The target is a nucleotidyltransferase domain-containing protein from Saprospirales, or possibly just one domain of it. The site combines a helical face, a neighbouring strand and the loops around them, and the binder is an antibody Fv.

Target sequence: MEKSIHNDPLIKKLGEYFDNQPIVKVYLFGSFAKHKQREDSDIDLYVEFDPNVPIGLEYVKIYLDLKELTGREVDLVTEKSISKYIKSRVEKEKILIYERKAA

Starting Fv: VH: QVQLVQSGAEVKKPGSSVKVSCKASGGLLSSRPISWVRQAPGQGLEWMGGIFLALGITNYAQKFQGRVTITADESTSTAYMELSSLRSEDTAVYYCARLELSRSSETGQPYAELDIWGQGTTVTVSS VL: QSALTQPASVSASPGQSITISCTGTSSDIGEGWVASWYQQHPGKAPKLLIFDNSKRPSGVSHRFSGSKSGNTASLTISGLQAEDEADYYCASNEPFITFVFGTGTKVTVL

Folding the sequences together gives this model.
Amino acid sequence: MEKSIHNDPLIKKLGEYFDNQPIVKVYLFGSFAKHKQREDSDIDLYVEFDPNVPIGLEYVKIYLDLKELTGREVDLVTEKSISKYIKSRVEKEKILIYERKAA
Amino acid sequence: QVQLVQSGAEVKKPGSSVKVSCKASGGLLSSRPISWVRQAPGQGLEWMGGIFLALGITNYAQKFQGRVTITADESTSTAYMELSSLRSEDTAVYYCARLELSRSSETGQPYAELDIWGQGTTVTVSS
Amino acid sequence: QSALTQPASVSASPGQSITISCTGTSSDIGEGWVASWYQQHPGKAPKLLIFDNSKRPSGVSHRFSGSKSGNTASLTISGLQAEDEADYYCASNEPFITFVFGTGTKVTVL
Repeated sequence: MEKSIHNDPLIKKLGEYFDNQPIVKVYLFGSFAKHKQREDSDIDLYVEFDPNVPIGLEYVKIYLDLKELTGREVDLVTEKSISKYIKSRVEKEKILIYERKAA
Repeated sequence: QVQLVQSGAEVKKPGSSVKVSCKASGGLLSSRPISWVRQAPGQGLEWMGGIFLALGITNYAQKFQGRVTITADESTSTAYMELSSLRSEDTAVYYCARLELSRSSETGQPYAELDIWGQGTTVTVSS
Repeated sequence: QSALTQPASVSASPGQSITISCTGTSSDIGEGWVASWYQQHPGKAPKLLIFDNSKRPSGVSHRFSGSKSGNTASLTISGLQAEDEADYYCASNEPFITFVFGTGTKVTVL
């Protein structure tokens, strides 16, 4: 049976963290999404924030929390920051790992 | 082992603009903020603003709001600072520096420090 | 945005210790804030010397130590050497909201 990324204990822990943040969707991409990660691989995340909540210093806190939670360097990309040069790569590789439940 | 290499010295007329580049080796520009700091001759260090490209955040010191524009190009790993409406008091060395973000072991709060600096770019504004 | 206050200059003989103060208000360097320190030799870019009040980056001599109490951060240079002759700046920040440097201190080795 092929392991699902959604059953990975780290992915489940991240989901619990995201529930407490102004985050509506998170996608994994890069080496983790392709199951080619090494011990020292960065974790690459594309994050969609709640558009109704102003985001300021919370970006820094979320970035730092993710580094602590994963024990890895984190590449945290948003729709506002995604360059055309990496957008195609993200669309090909991305795996939805978190979506906020309806209230 | 990130190195920041800046563009060369510039001589400008009052009222013009200058755009200084800062190229990061190692391709980590998107995951680390870049700040700009200037130093007028014989004066101290003055933070101008910074960009955190991964999060789409740019912020400017109040003194420079409206005259400074900070941008970045991930494909070339290069950050830019453009200062408009130049005056003679804008004569200074302009540094880019990487902002390392951390959580204080003493307070638990986020903080930052400028851990890697470019070599500086001298901008001279004279009539 | 006010600068943090440092003495303009400090001088001492080789082998002595000096302490540079960096003073602000509760709203820029008080409780909940941390300080960093930067060394700048003439004609060179600054380099990080101390962060998180008292921590040293790899490669920075143990002769440099930092502390913070109340609204004042302190940098101590023990066993002063000729190469310590430089300008020293403290800083405090709230990331992407404020970043404030001190006025700078010129250290002269006699």

All the structures and binding effects here come from computer prediction, not from experiments. H: and L: mark the heavy and light chains, each numbered sequentially rather than by an antibody scheme, and residues without a prefix belong to the target.

At the start, CDR-H3 lies against V60, Y63 and L64 on the helix, with salt bridges to D65, K67 and E68. CDR-H2 reaches Y59, and CDR-H1 reaches Y63 and E73. This design is the current lead until a candidate beats it.

The first candidate is H:S102N, at a CDR-H3 serine that only grazes L64. Predicted binding is essentially unchanged, so the lead stays. The asparagine brushes L64 and K67, probably too lightly to matter.

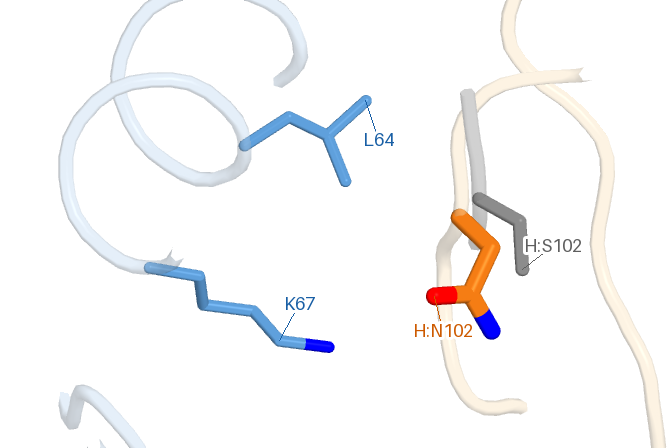
H:S102N near L64 and K67, with the old side chain gray, the new one orange and target residues blue. Each close-up shows one of several predicted models, with close polar atoms joined by dashes; only those that persist from model to model count as bonds in the text.

Next is H:S102Y/H:P110L/L:D28E/L:F96L. The serine skims L64, the CDR-H3 proline rests against it, and neither light-chain residue has a steady contact. This is predicted to bind about as well as the lead and is not kept. H:L110 sits on V60 and K61 instead, the other replacements add nothing, and H:R103 loses its bridge to E68. It looks like a trade of contacts with no net gain.

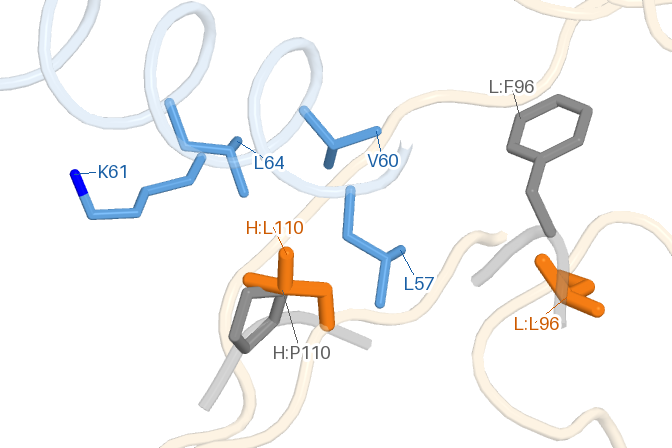
H:P110L and L:F96L with L57, V60, K61 and L64.

H:R32H/H:A54L/H:S102W/H:R103Y replaces two arginines: H:R32 hydrogen-bonds to Y63 and pairs with E73, while H:R103 lies on L64 and pairs with D65 and E68. The alanine and serine make only glancing contacts. Predicted binding is weaker, and no reliable bound arrangement emerges. Lost charge pairs or added bulk could be responsible, but the two cannot be separated here.

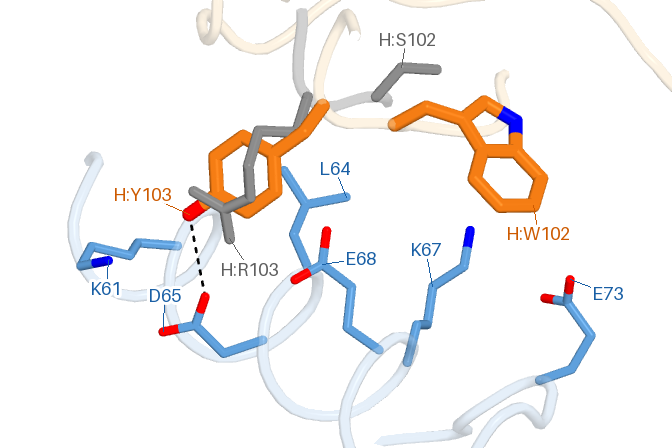
H:R103Y and H:S102W with K61, L64, D65, K67, E68 and E73.

In H:S30Y/H:L55R/H:R103H/H:P110Y, the serine has no steady partner, the leucine leans on Y59, and the arginine and proline hold the helix around L64. The candidate is predicted to bind worse, again without a trustworthy placement. Disturbing three contacting residues at once may simply be too much.

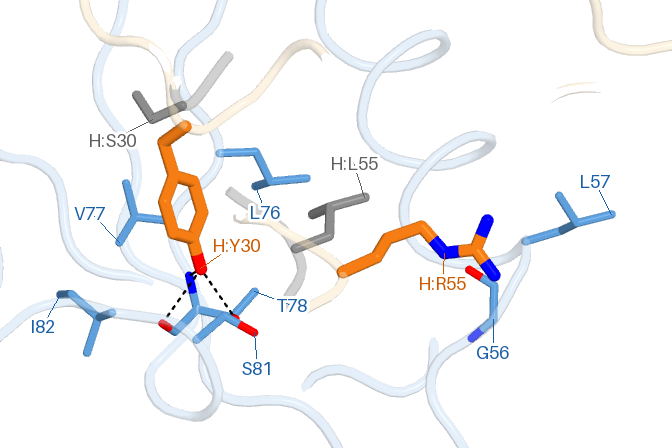
H:S30Y and H:L55R with G56, L57, L76, V77, T78, S81 and I82.

L:P95Y changes a CDR-L3 proline that makes no consistent contact. Predicted binding stays level, and the lead stands. The tyrosine finds no partner either, which presumably explains why its extra surface is of little use.

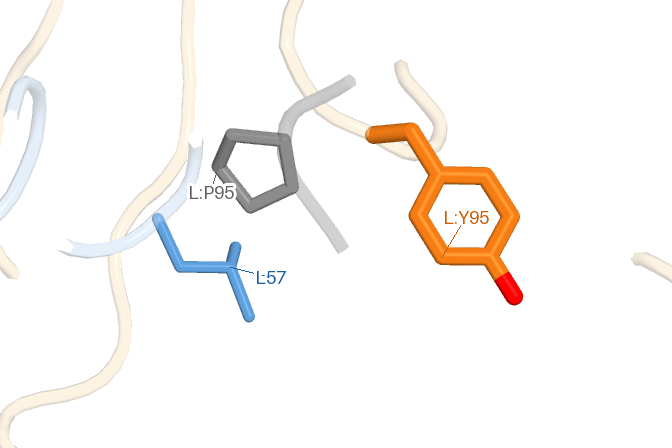
L:P95Y beside L57.

H:L101F alters the CDR-H3 leucine lying against V60 and Y63. It is predicted to bind better and becomes the current lead. The phenylalanine keeps both partners, while H:L55 picks up I55 and H:P110 picks up V60. A broad aromatic ring probably fills this hydrophobic part of the helix more fully and helps seat the surrounding loops.

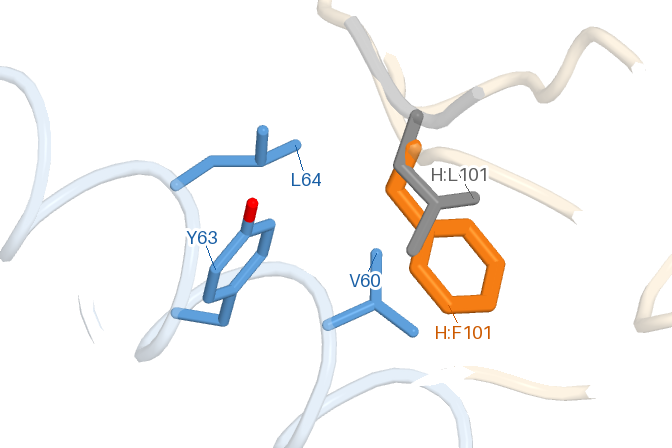
H:L101F against V60, Y63 and L64.

H:L55D changes the CDR-H2 leucine that now touches I55, G56 and Y59. Predicted binding weakens, so the leucine stays. The aspartate merely skims G56 and K80. This single replacement suggests that the spot needs nonpolar cover, and that a nearby lysine does not repay the cost of putting a carboxylate there.

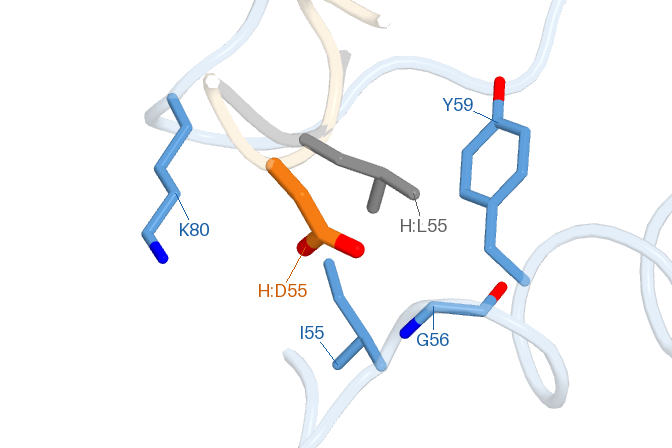
H:L55D with I55, G56, Y59 and K80.

Then comes H:G56F/H:F101D/H:S102A/H:P110N. The glycine and serine hardly reach K80 and L64, respectively, whereas the phenylalanine covers V60 and Y63 and the proline spans L57, V60, K61 and L64. This candidate is predicted to bind far worse, and the model cannot place it with confidence. Putting two polar residues against the hydrophobic helix face is the likeliest cause, though neither is tested alone.

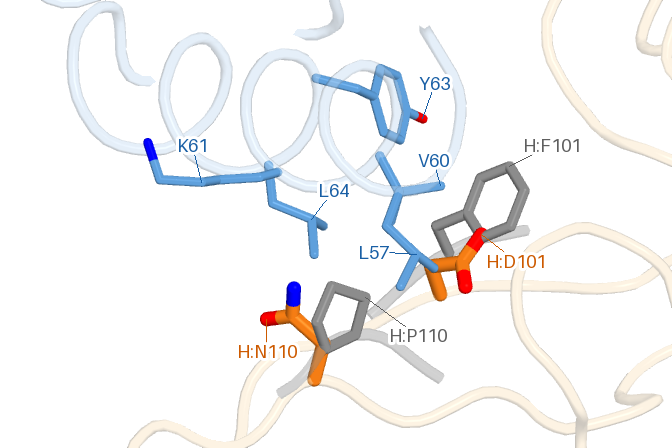
H:P110N and H:F101D with L57, V60, K61, Y63 and L64.

H:R32E reverses the charge of a CDR-H1 residue that engages Y63, E73 and the backbone of V74. Predicted binding hardly moves, and the lead is retained. The glutamate sits near the like-charged E73, and other contacts with Y63 and D75 disappear. However, H:L29 and the H:S30 backbone now reach D75, and H:S31 hydrogen-bonds to Y59. That rearrangement may compensate, so the salt bridge seems less essential than it looks.

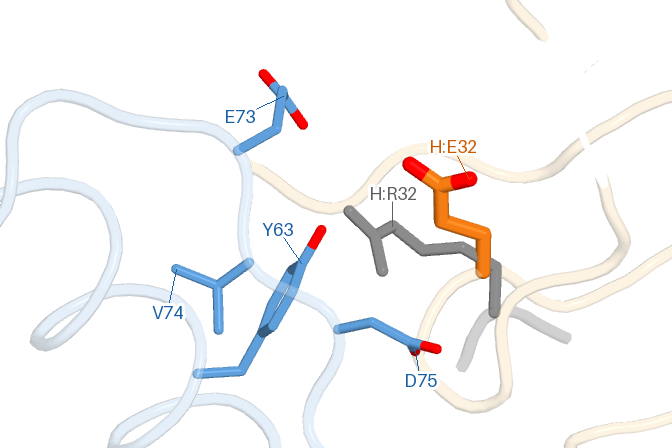
H:R32E with Y63, E73, V74 and D75.

Consider H:S31T/H:G56L/H:S102Y/L:F96L. In the lead, H:S31 hydrogen-bonds to D75, H:G56 and H:S102 just brush K80 and L64, and L:F96 lies on G56, L57 and V60. Predicted binding is stronger, and all four replacements carry forward into the new lead. The threonine rests against D75, H:L56 rests against K80, the tyrosine still only grazes L64, and L:L96 keeps G56 and V60. Leucine along the lysine's aliphatic stem is a plausible source of the gain, but no replacement is isolated.

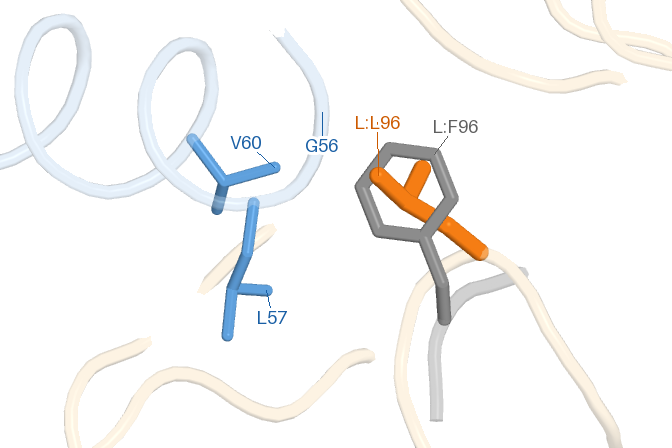
L:F96L with G56, L57 and V60.

H:A54T/H:L56V/H:F101L/L:P95L involves an alanine that touches Y59 and bonds to T78 through its backbone, the leucine on K80, the phenylalanine on V60, Y63 and L64, and a proline skimming L57. Predicted binding is much weaker. The T78 bond is gone, the shorter valine loses K80, and H:L101 gives up V60 and L64. New polar contacts to K67, V74 and D75 apparently cannot make up for this. Undoing the favorable H:L101F likely contributes.

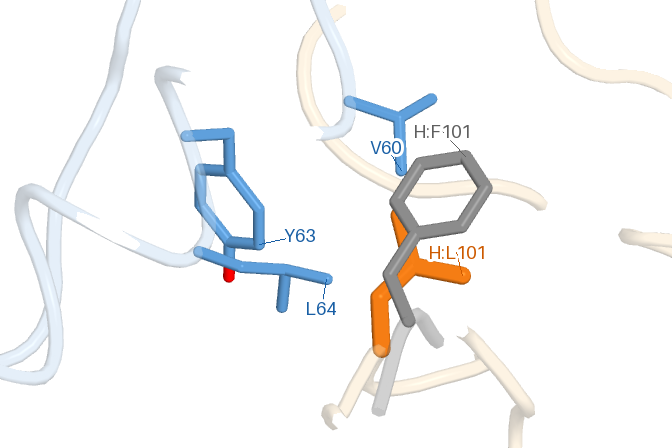
H:F101L with V60, Y63 and L64.

H:P110F swaps the proline spanning L57, V60, K61 and L64 for an aromatic residue. It is predicted to bind about equally well, so proline remains. The phenylalanine meets the same four residues, suggesting that this position has room for a larger nonpolar group but gains little from one.

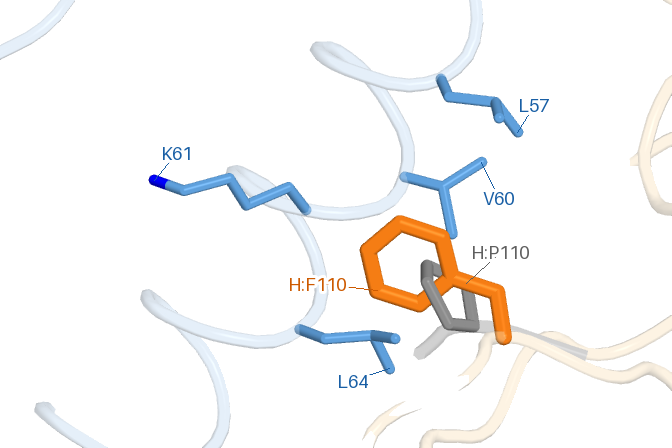
H:P110F with L57, V60, K61 and L64.

In H:L53M/H:Y102L/H:R103A/H:P110D, the first two residues lightly touch S81 and L64, the arginine lies on L64 and bridges to D65, and the proline covers its stretch of helix. The combination is predicted to bind worse. The light contacts persist, but alanine loses the bridge and scarcely reaches L64, aspartate keeps only V60 and L64, and L:L96 slips off V60. Thinner coverage of the helix and the missing charge pair probably both count.

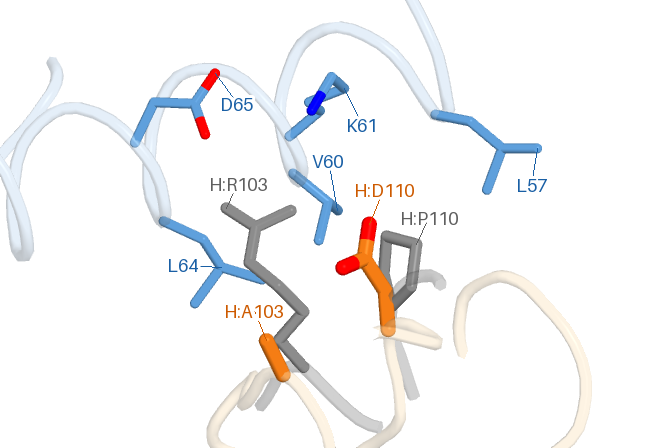
H:P110D and H:R103A with L57, V60, K61, L64 and D65.

H:L28V/H:F52E/H:L55I/H:L56D changes a CDR-H1 leucine on D75 and I86, plus three CDR-H2 residues that together cover G56, Y59 and K80. Predicted binding is weaker here. Valine loses its partners, and the framework residue H:E74 leaves I86. The CDR-H2 contacts survive and new ones form with S81, but two acids now occupy formerly hydrophobic positions, and the aspartate forms no salt bridge with K80. The cost of shedding their water may add to the loss at I86.

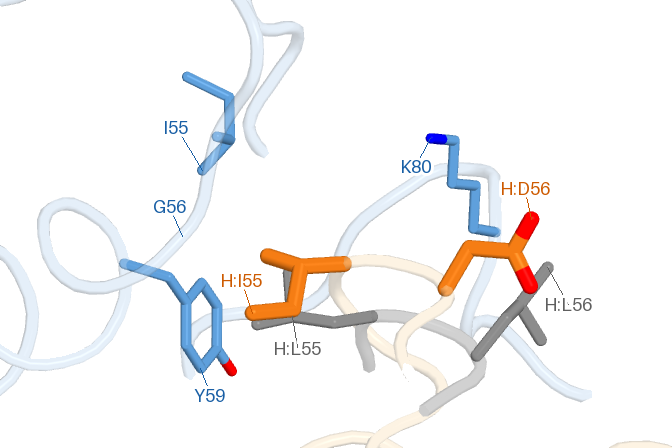
H:L55I and H:L56D with I55, G56, Y59 and K80.

With H:L28I/H:F52Y/H:F101W/H:Y102N, the residues replaced are the leucine on D75 and I86, the phenylalanines on Y59 and on V60, Y63 and L64, and the tyrosine grazing L64. This one is predicted to bind worse. H:Y52 adds a hydrogen bond to Y59 and the asparagine still skims L64, but isoleucine has no steady contact and tryptophan misses L64. Shape may matter more than size at these positions.

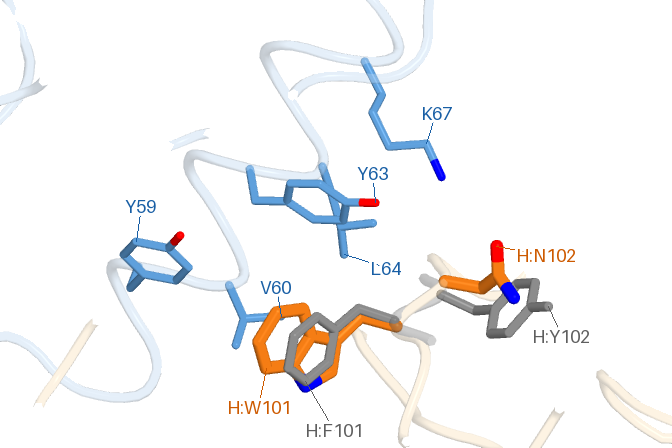
H:F101W and H:Y102N with Y59, V60, Y63, L64 and K67.

H:L28I/H:F52W/L:P95L/L:L96T again changes the residues on D75, I86 and Y59, along with the CDR-L3 proline near L57 and the leucine on G56 and V60. Predicted binding is far weaker. The tryptophan and L:L95 both gain V60, but isoleucine only brushes D44, D75 and V77, and threonine loses its hold on the target. The losses at these two edges of the site probably outweigh the gains, although the contacts do not fully explain so large a drop.

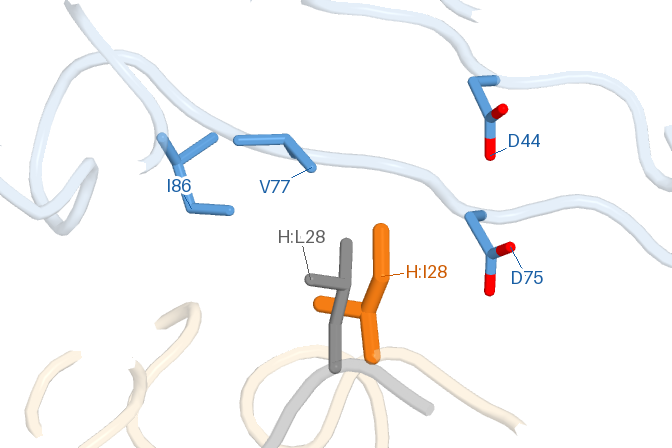
H:L28I with D44, D75, V77 and I86.

The best design overall is therefore H:S31T/H:G56L/H:L101F/H:S102Y/L:F96L. It is predicted to bind far better than the starting Fv, with moderate confidence in the modelled interface.

Final sequences: VH: QVQLVQSGAEVKKPGSSVKVSCKASGGLLSTRPISWVRQAPGQGLEWMGGIFLALLITNYAQKFQGRVTITADESTSTAYMELSSLRSEDTAVYYCARLEFYRSSETGQPYAELDIWGQGTTVTVSS VL: QSALTQPASVSASPGQSITISCTGTSSDIGEGWVASWYQQHPGKAPKLLIFDNSKRPSGVSHRFSGSKSGNTASLTISGLQAEDEADYYCASNEPLITFVFGTGTKVTVL

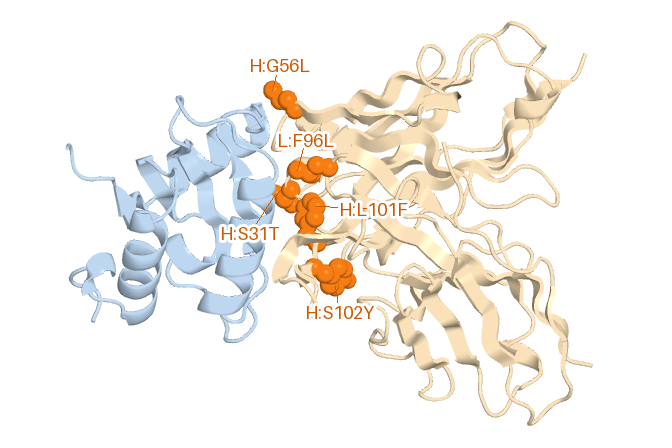
The whole final complex, with the target pale blue, the binder pale orange and side chains that differ from the start as orange spheres.

For this target, the predictions favor nonpolar coverage of the helix from L57 to L64. The clearest preferences are phenylalanine at H:101, against V60, Y63 and L64, and a hydrophobic residue such as leucine at H:55, against G56 and Y59. Proline and phenylalanine both suit H:110. Evidence from combined replacements also supports keeping leucine at H:28 for D75 and I86, at H:56 for K80 and at L:96 for V60, along with phenylalanine at H:52 and alanine at H:54 beside Y59.

Among the charges, arginine at H:103 seems worth keeping for D65, though it is never replaced alone, while H:32 tolerates even a reversal. H:102 appears permissive, and a larger ring at L:95 adds nothing. The predictions argue against acids or other polar groups on the hydrophobic patches, against beta-branched residues at H:28, and against giving up close packing for extra hydrogen bonds.